# Fitting a nanobody to a clostridial DUF2007 protein

The starting design is a 125-residue nanobody with no settled way of sitting on its target, a DUF2007 domain-containing protein from Clostridia. Every structure here is generated by a model, and every effect on binding is predicted from those structures rather than measured.

The target, possibly one domain of a longer protein: MNGMALLAVVYPPEDSIIEGVLQTAGIKVLKLRESIAPVEGIAIGPLAEIKIYVPEDQLQTARDILSWAQQ

The starting binder: QVQLVESGGGSVQAGGSLRLSCAASGSTSGIFIVGWFRQAPGKEREGVAALYKLTGRTYYADSVKGRFTVSLDNAKNTVYLQMNSLKPEDTALYYCAASEDITSGTFKPASYKYWGQGTQVTVSA

In silico complex, binder last:
């Protein structure tokens, strides 16, 4: 991930909640989930974890915002 | 620096209940996630339950869903694991864990920076 750093690896819906908090603070968020294609061609998304990335120069700021939001 | 101390383990017959406690002290305001893990002899440490402090949301391993409940008392900085309908296969050393972030996964031990000493749970048939 060019210029992006890994912030968290979480299950839904925690990914959407974190994204919302960070976007409200003006921090860009990229979410990645690995897809699993079953043998029969039916795409069933497992409870796969979602990787959440932010710009690397905002990683500590993102962590501070999430910590503050819990107060 | 965060210190975690588990308590509440013991011996119980199958079908019984136990409540584990995890008291947290030190610099706890930055903790993002708390989790419970367990390790049976000869097995790898596995995730049991997790709680995200931001939202209060909880997640469970399939093997314990409907039987175990994780909860948090923010005022006491204490996390609980209520274990009902216990089975012999629940016998293990139970650990409380916590971290400021999570970069390897919710139920990955490598994601957690702080660990307690563990409390033994033994379930007899």
């Amino acid at each position: 991930m060019n210029g992006m750093a890994l912030l968290a690896v979480v299950y839904p819906p925690e990914d959407s909640i974190i994204e919302g908090v960070l976007q409200t603070a003006g921090i860009k968020v990229l979410k990645l989930r690995e897809s699993i294609a079953p043998v029969e061609g039916i795409a069933i998304g497992p409870l796969a974890e979602i990787k959440i990335y932010v710009p690397e120069d905002q990683l500590q700021t993102a962590r501070d915002i999430l910590s503050w939001a819990q107060q | 620096q965060v210190q975690l101390v588990e308590s509440g383990g013991g011996s119980v017959q199958a079908g019984g209940s136990l409540r584990l406690s995890c008291a947290a002290s030190g610099s706890t305001s930055g903790i993002f996630i708390v989790g419970w893990f367990r390790q049976a002899p000869g097995k790898e440490r596995e995730g049991v339950a997790a709680l995200y402090k931001l939202t209060g949301r909880t997640y469970y391993a399939d093997s314990v869903k409907g039987r175990f409940t994780v909860s948090l008392d923010n005022a006491k900085n204490t996390v609980y694991l209520q274990m009902n309908s216990l089975k012999p296969e629940d016998t293990a050393l139970y650990y409380c864990a916590a971290s400021e972030d999570i970069t390897s996964g919710t139920f990955k031990p490598a994601s957690y920076k702080y660990w307690g000493q563990g409390t033994q749970v033994t379930v007899s048939a």

Residues are numbered sequentially along each chain, without an antibody numbering scheme. Each step mutates the binder's recognition loops (CDR1, CDR2 and CDR3) and is compared with the reference, the best design so far.

## The binder's three loops

How is binding affected by Ser29 to Ile in CDR1 and Leu54 to Ile in CDR2, neither of which has a known partner on the target? Negatively, the prediction says. Both new side chains branch close to the backbone, which can restrict a loop's shape, but there is no reliable pose to show whether that matters.

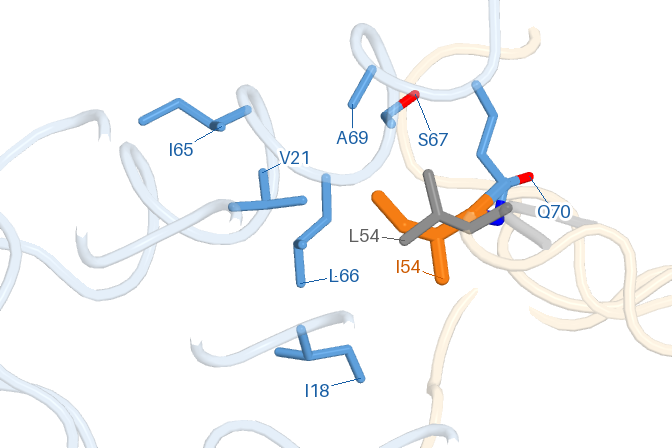
Leu54 to Ile, with the old side chain in gray, the new one in orange and target residues, including Ile18, Leu66 and Gln70, in blue. Throughout, dashed lines are the polar contacts of just the one model drawn; some don't hold up in repeat predictions, and the text doesn't count them.

True or false: Tyr52 to Glu and Lys53 to Arg, CDR2 neighbours with no established contacts, make the nanobody a weaker binder? True, it is predicted to be weaker. An aromatic ring gives way to an acid while the adjacent positive charge is kept. The binder's placement stays uncertain, and so does the cause.

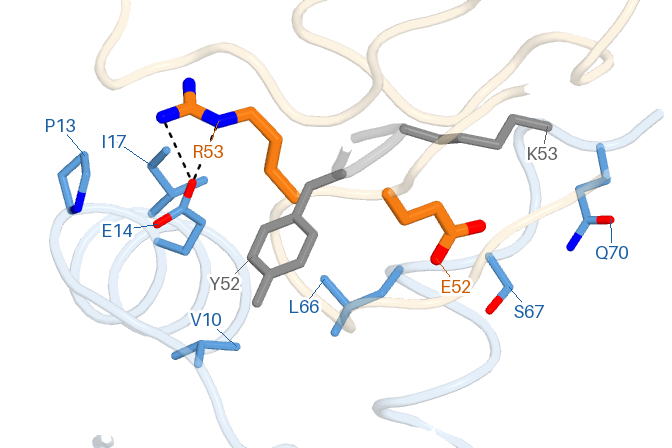
Tyr52 to Glu and Lys53 to Arg, with the target's Val10, Glu14 and Gln70.

What happens to complex formation with Tyr59 to Met in CDR2 and Gly105 to Pro in CDR3, again with no contacts to go on? It is predicted to be disfavoured, and no clear pose emerges. Proline may cost CDR3 a shape that glycine allows, though losing the tyrosine ring could matter just as much.

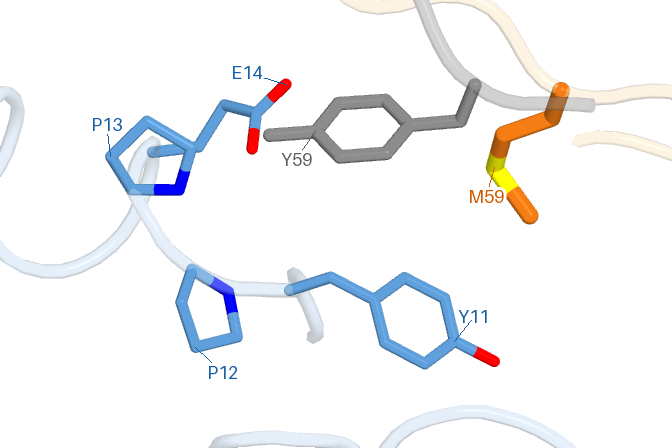
Tyr59 to Met, with the target's stretch from Tyr11 to Glu14.

Do Leu54 to Asp and Tyr59 to Leu, both in the still unplaced CDR2, disrupt association with the target? Yes, modelled association suffers. The binder remains unsettled, so no contact explains the result, although a charge is generally costly wherever a leucine would otherwise be buried.

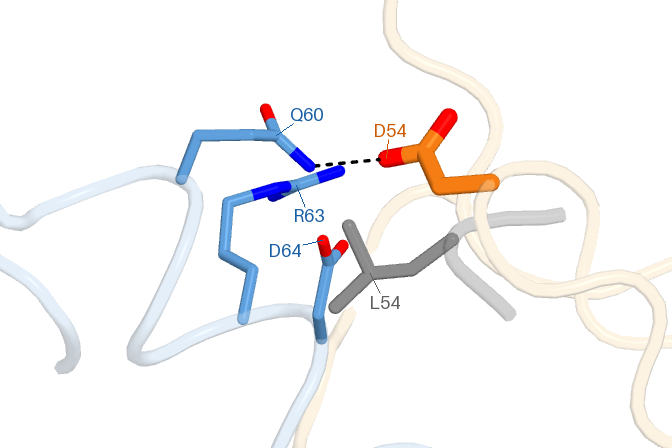
Leu54 to Asp, with the old binder laid onto the new pose and the target's Gln60, Arg63 and Asp64.

How does binding respond to Phe32 to Ile in CDR1 and Asp101 to Ser in CDR3, whose partners are likewise unknown? It is predicted to weaken. The step removes an aromatic ring and a negative charge together, and yields no dependable structure that could tell their effects apart.

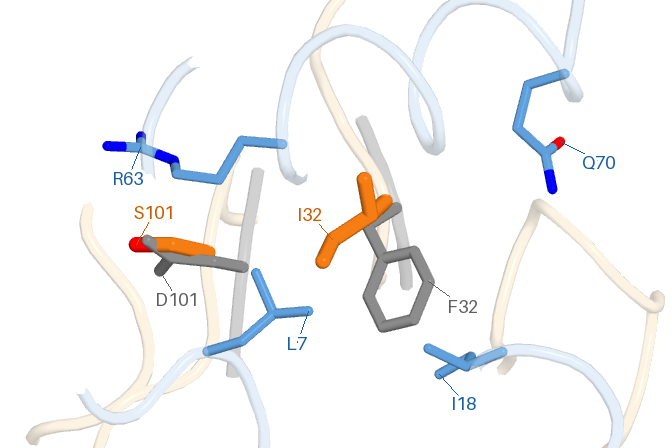
Phe32 to Ile and Asp101 to Ser, with the target's Leu7, Ile18, Arg63 and Gln70.

True or false: Ile31 to Arg in CDR1 and Phe107 to Asn in CDR3, at positions with no assigned contacts, weaken the binder? True, computed binding falls, and the pose is still unresolved. Both mutations replace hydrophobic side chains with polar ones, which might disturb the packing of the loops themselves.

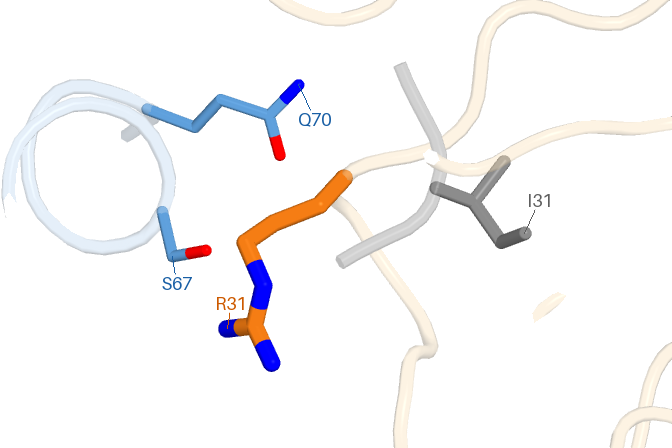
Ile31 to Arg, with the old binder overlaid on the new pose and the target's Ser67 and Gln70.

## Binder position 102 and the surrounding loops

What would you expect for complex formation from Ile102 to Tyr and Gly105 to Leu, which enlarge two CDR3 residues that have no defined partners? It is predicted to be about unchanged, so the starting design remains the reference.

There are now contacts to read, however. The binder's Tyr102 lies against the target's Ala8, Val10, Ile18 and Leu66, a hydrophobic patch where a strand meets the helices. Its backbone hydrogen-bonds to the backbone of target Val9, a residue that the binder's Leu105 also touches. Plausible contacts alone evidently do not guarantee a better prediction.

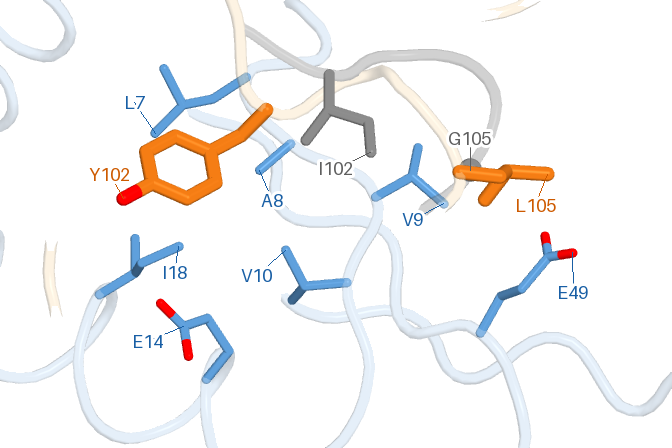
Ile102 to Tyr and Gly105 to Leu, with the target's Ala8, Val9, Val10 and Ile18.

Do Ile31 to Leu in CDR1 and Phe107 to Leu in CDR3, neither with a known contact, disrupt association? Yes, it is predicted to suffer, and the binder finds no definite seat. Both positions stay hydrophobic this time, so side-chain shape may matter at one or both.

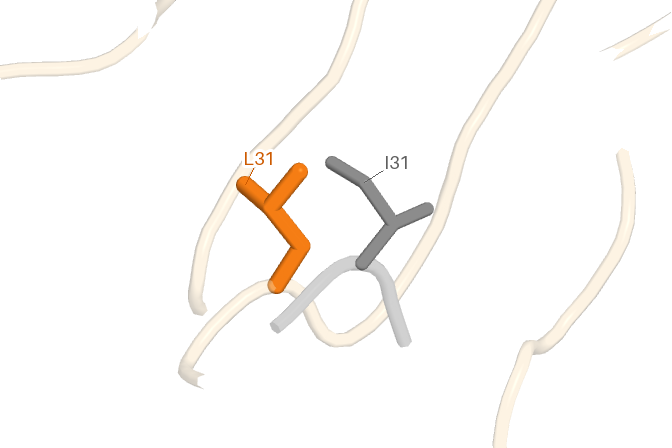
Ile31 to Leu, with no target residue near enough to be drawn.

How is binding affected by Asp101 to Glu and Ile102 to Asn, side by side in the reference's unplaced CDR3? Negatively, according to the model. The acid grows longer and its hydrophobic neighbour turns polar. Asparagine would seem a poor match for the patch that tyrosine reaches, but no trustworthy pose confirms this.

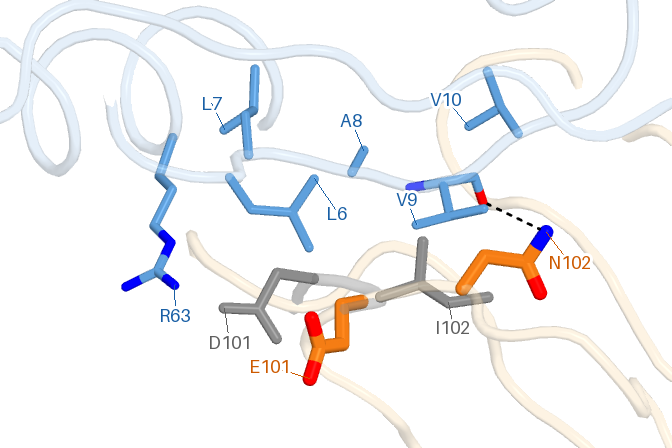
Asp101 to Glu and Ile102 to Asn, with the target's Leu6 through Val10 and Arg63.

True or false: Ile31 to Ser in CDR1 and Leu54 to Tyr in CDR2, both without established partners, make a weaker binder? True, predicted binding drops, with no clear pose to say why. The starting design is still the reference.

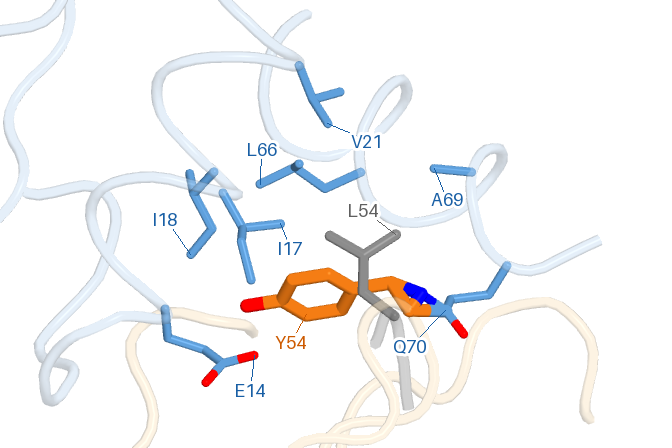
Leu54 to Tyr, with the target's Ile17, Ile18, Val21 and Gln70.

What becomes of complex formation with Gly30 to Tyr in CDR1 and Ile102 to Leu in CDR3, where the old residues have no reliable contacts? It is predicted to be strongly favoured, and both mutations are carried into a new reference.

The binder's Tyr30 hydrogen-bonds to Asp64 and rests against Asp64 and Ser67 on the target's C-terminal helix. The binder's Leu102 meets Ala8 on the target's strand and pairs backbone to backbone with Val9. Tyrosine offers a ring and a hydroxyl that glycine lacks, while leucine branches farther from the backbone than isoleucine and may fit the strand better. Either or both could account for the gain.

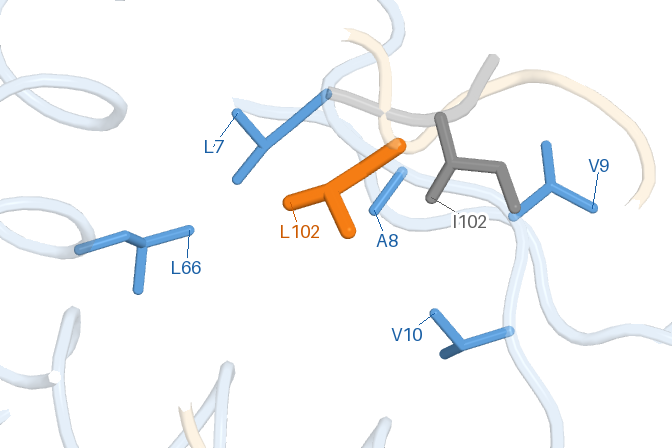
Ile102 to Leu, with the target's Ala8, Val9, Val10 and Leu66.

Do Tyr30 to Ser and Leu102 to Ile, changing the residues that meet the target's Asp64, Ser67, Ala8 and Val9, disrupt association? Yes, severely in the prediction, and the reference stands.

The binder's Ser30 only grazes target Ser67, and its Ile102 keeps the backbone bond to target Val9 but leaves Ala8. Elsewhere, binder Tyr59 loses a hydrogen bond to target Glu14, and binder Thr103 parts from target Leu7. A new salt bridge from binder Asp101 to target Arg63 apparently cannot make up for these losses.

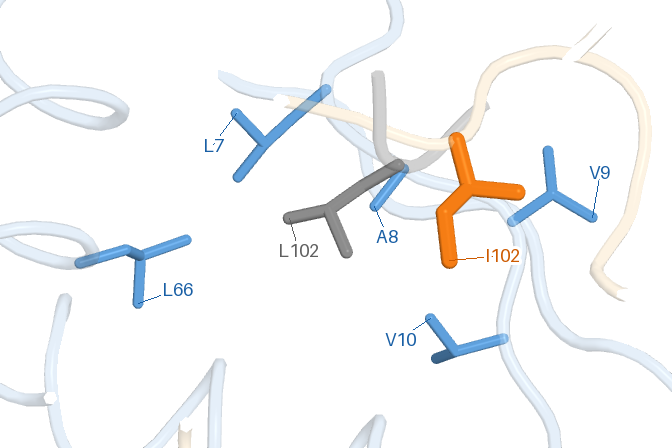
Leu102 to Ile, with the target's Leu7 through Val10 and Leu66.

## CDR2 and the target's helices

In CDR2, Arg57 lies against target Glu14, forms a salt bridge with it and hydrogen-bonds to the backbone of target Pro12. In CDR3, Thr106 has no lasting contact. How is binding affected by Arg57 to Ile and Thr106 to Val? Positively, by prediction, and both mutations join the reference.

The binder's Ile57 settles against target Pro13, while its Val106 still has no steady partner. Binder Tyr52 gains contact with the target's Val10 and Glu14, although Tyr59 and Thr103 lose their respective links to the target's Glu14 and Leu7. A nonpolar side chain suits a proline ring, and CDR2 may sit better as a result, though Val106 could also help by shaping CDR3.

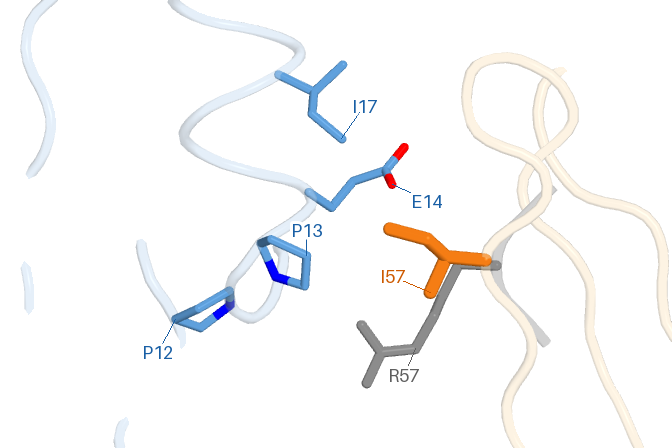
Arg57 to Ile, with the target's Pro12, Pro13, Glu14 and Ile17.

The binder's Lys53 leans on target Gln70, and its Leu102 holds the target's Ala8 and Val9. True or false: Lys53 to Ser and Leu102 to Ala weaken the binder? True, it is predicted to be far weaker, and it no longer has a dependable pose. Shortening both side chains plausibly removes support from helix and strand at once.

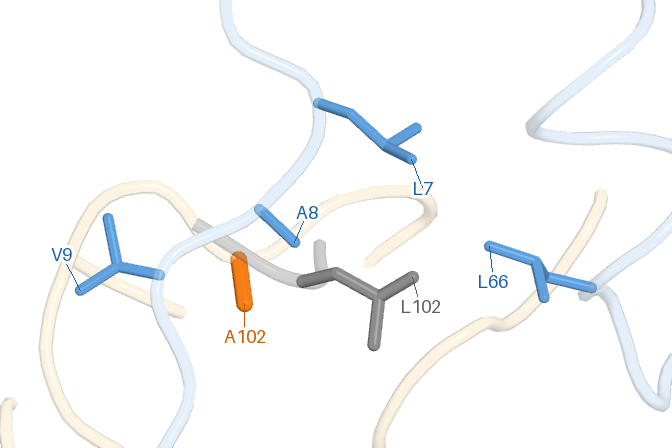
Leu102 to Ala, with the target's Leu7, Ala8, Val9 and Leu66.

What happens to complex formation with Tyr52 to Val and Lys53 to Gln, given that the tyrosine touches the target's Val10 and Glu14 and the lysine its Gln70? It is predicted to be strongly disfavoured, and the pose again becomes uncertain. Valine may be too short to reach the tyrosine's partners, but the lost charge next door could contribute too.

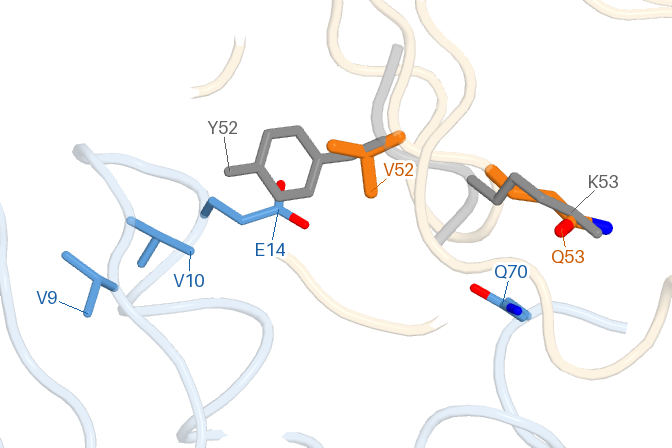
Tyr52 to Val and Lys53 to Gln, laid onto the earlier design's pose, with the target's Val10, Glu14 and Gln70.

Do Tyr52 to Arg, replacing that same ring, and Gly105 to Ala, at a CDR3 position with no persistent contact, disrupt association? No, modelled association is promoted, and the reference takes on both mutations.

The binder's Arg52 lies along target Glu14 and forms a salt bridge with it, while its Ala105 makes no steady contact. Binder Leu54 now reaches target Ile18, and binder Ser104 both touches target Val9 and pairs with its backbone. Binder Thr55 gives up a hydrogen bond to target Glu14, and binder Thr103 leaves target Leu6. A long, positive side chain facing an acid is an appealing explanation, but alanine may also steady CDR3 beside the strand.

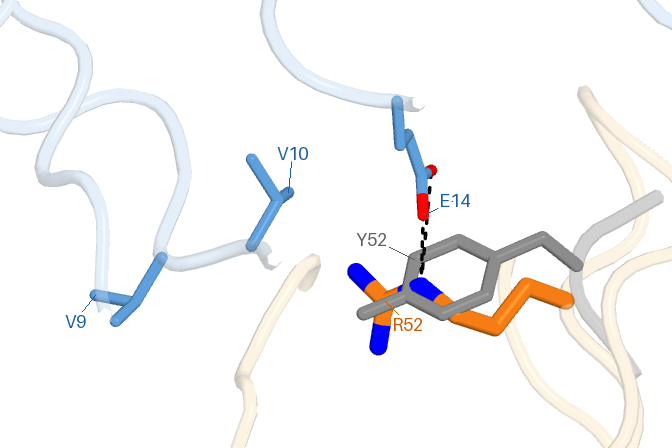
Tyr52 to Arg, with the target's Val9, Val10 and Glu14.

## CDR3 and the target's strand

In this reference, binder Ile57 only brushes the target's Pro13 and Glu14, while Leu102 keeps its hold on the target's Ala8 and Val9. How does binding respond to Ile57 to Val and Leu102 to Phe? It is predicted to fall sharply, so neither is kept.

The binder's Phe102 retains the backbone bond and spreads across the target's Ala8, Val10, Ile18 and Leu66. Binder Val57 touches target Glu14, which gains hydrogen bonds from binder Thr55 and Tyr59, and binder Leu54 adds a backbone hydrogen bond with target Gln70. These richer contacts do not explain the loss.

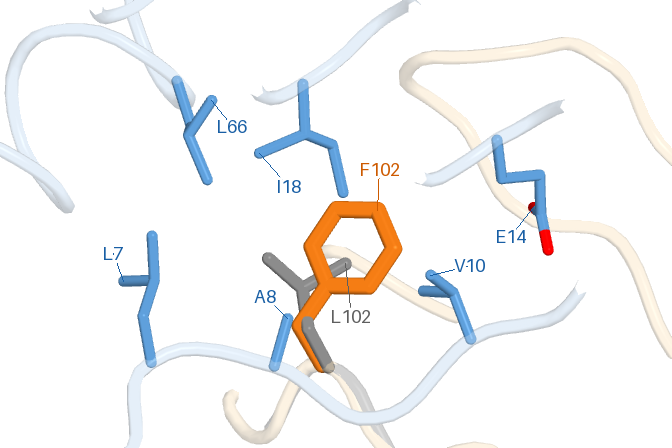
Leu102 to Phe, with the target's Ala8, Val10, Ile18 and Leu66.

True or false: Lys53 to Arg, beside target Gln70, and Leu102 to Ile, beside target Ala8 and Val9, make a weaker binder? True, a much weaker one is predicted.

The binder's Ile102 keeps both of leucine's partners, but its Arg53 moves to target Trp68. In CDR1, Ser29 trades its backbone hydrogen bond with target Ser67 for one with Trp68, while Ile31 and Phe32 lose their links to target Gln70. A shifted grip on the helix may be the cost, though neither mutation can be blamed alone.

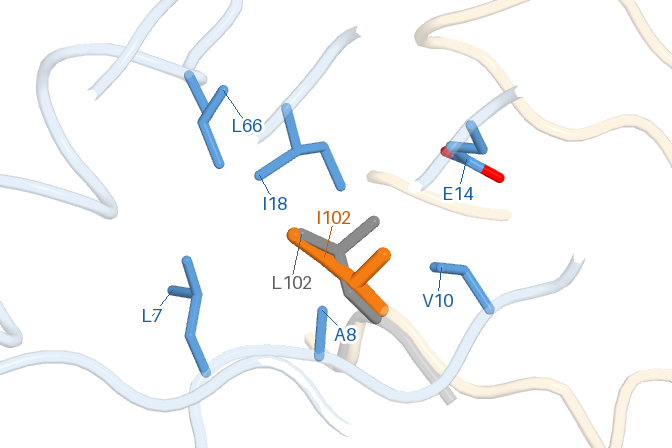
Leu102 to Ile, with the target's Leu7, Ala8, Val10 and Leu66.

## The whole interface

The best design combines Gly30 to Tyr, Tyr52 to Arg, Arg57 to Ile, Ile102 to Leu, Gly105 to Ala and Thr106 to Val. It has a confidently modelled interface and is predicted to bind far better than the start.

Its sequence: QVQLVESGGGSVQAGGSLRLSCAASGSTSYIFIVGWFRQAPGKEREGVAALRKLTGITYYADSVKGRFTVSLDNAKNTVYLQMNSLKPEDTALYYCAASEDLTSAVFKPASYKYWGQGTQVTVSA

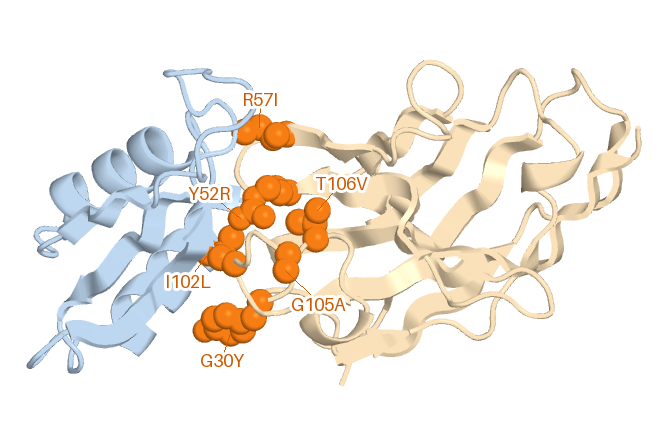
The final complex, with the target in pale blue, the binder in pale orange and side chains that differ from the start as orange spheres.

The predictions favour a binder that engages three neighbouring surfaces. On the target's C-terminal helix, they favour a tyrosine at binder position 30, covering and hydrogen-bonding to target Asp64. Alongside it, the binder's aromatic Phe32 meets the target's Leu66, Ser67 and Gln70, and its Lys53 also rests on Gln70.

On the target's other helix, they favour a long, positive residue at binder position 52 facing Glu14, with binder Leu54 against target Ile18 and binder Thr55 against target Glu14 and Ile17. Isoleucine is the preferred residue tried at binder position 57, although its contact is light.

Along the target's strand, they favour backbone pairing with Val9 through binder positions 102 and 104, with leucine at 102 touching target Ala8 and serine at 104 hydrogen-bonding to target Glu49.

They disfavour designs that shrink Tyr30, replace Lys53 or Leu54, or exchange Leu102 for something smaller, aromatic or differently branched. Since the mutations come in pairs, each of these preferences is an inference. The predictions also caution against chasing extra contacts, which can accompany much weaker computed binding.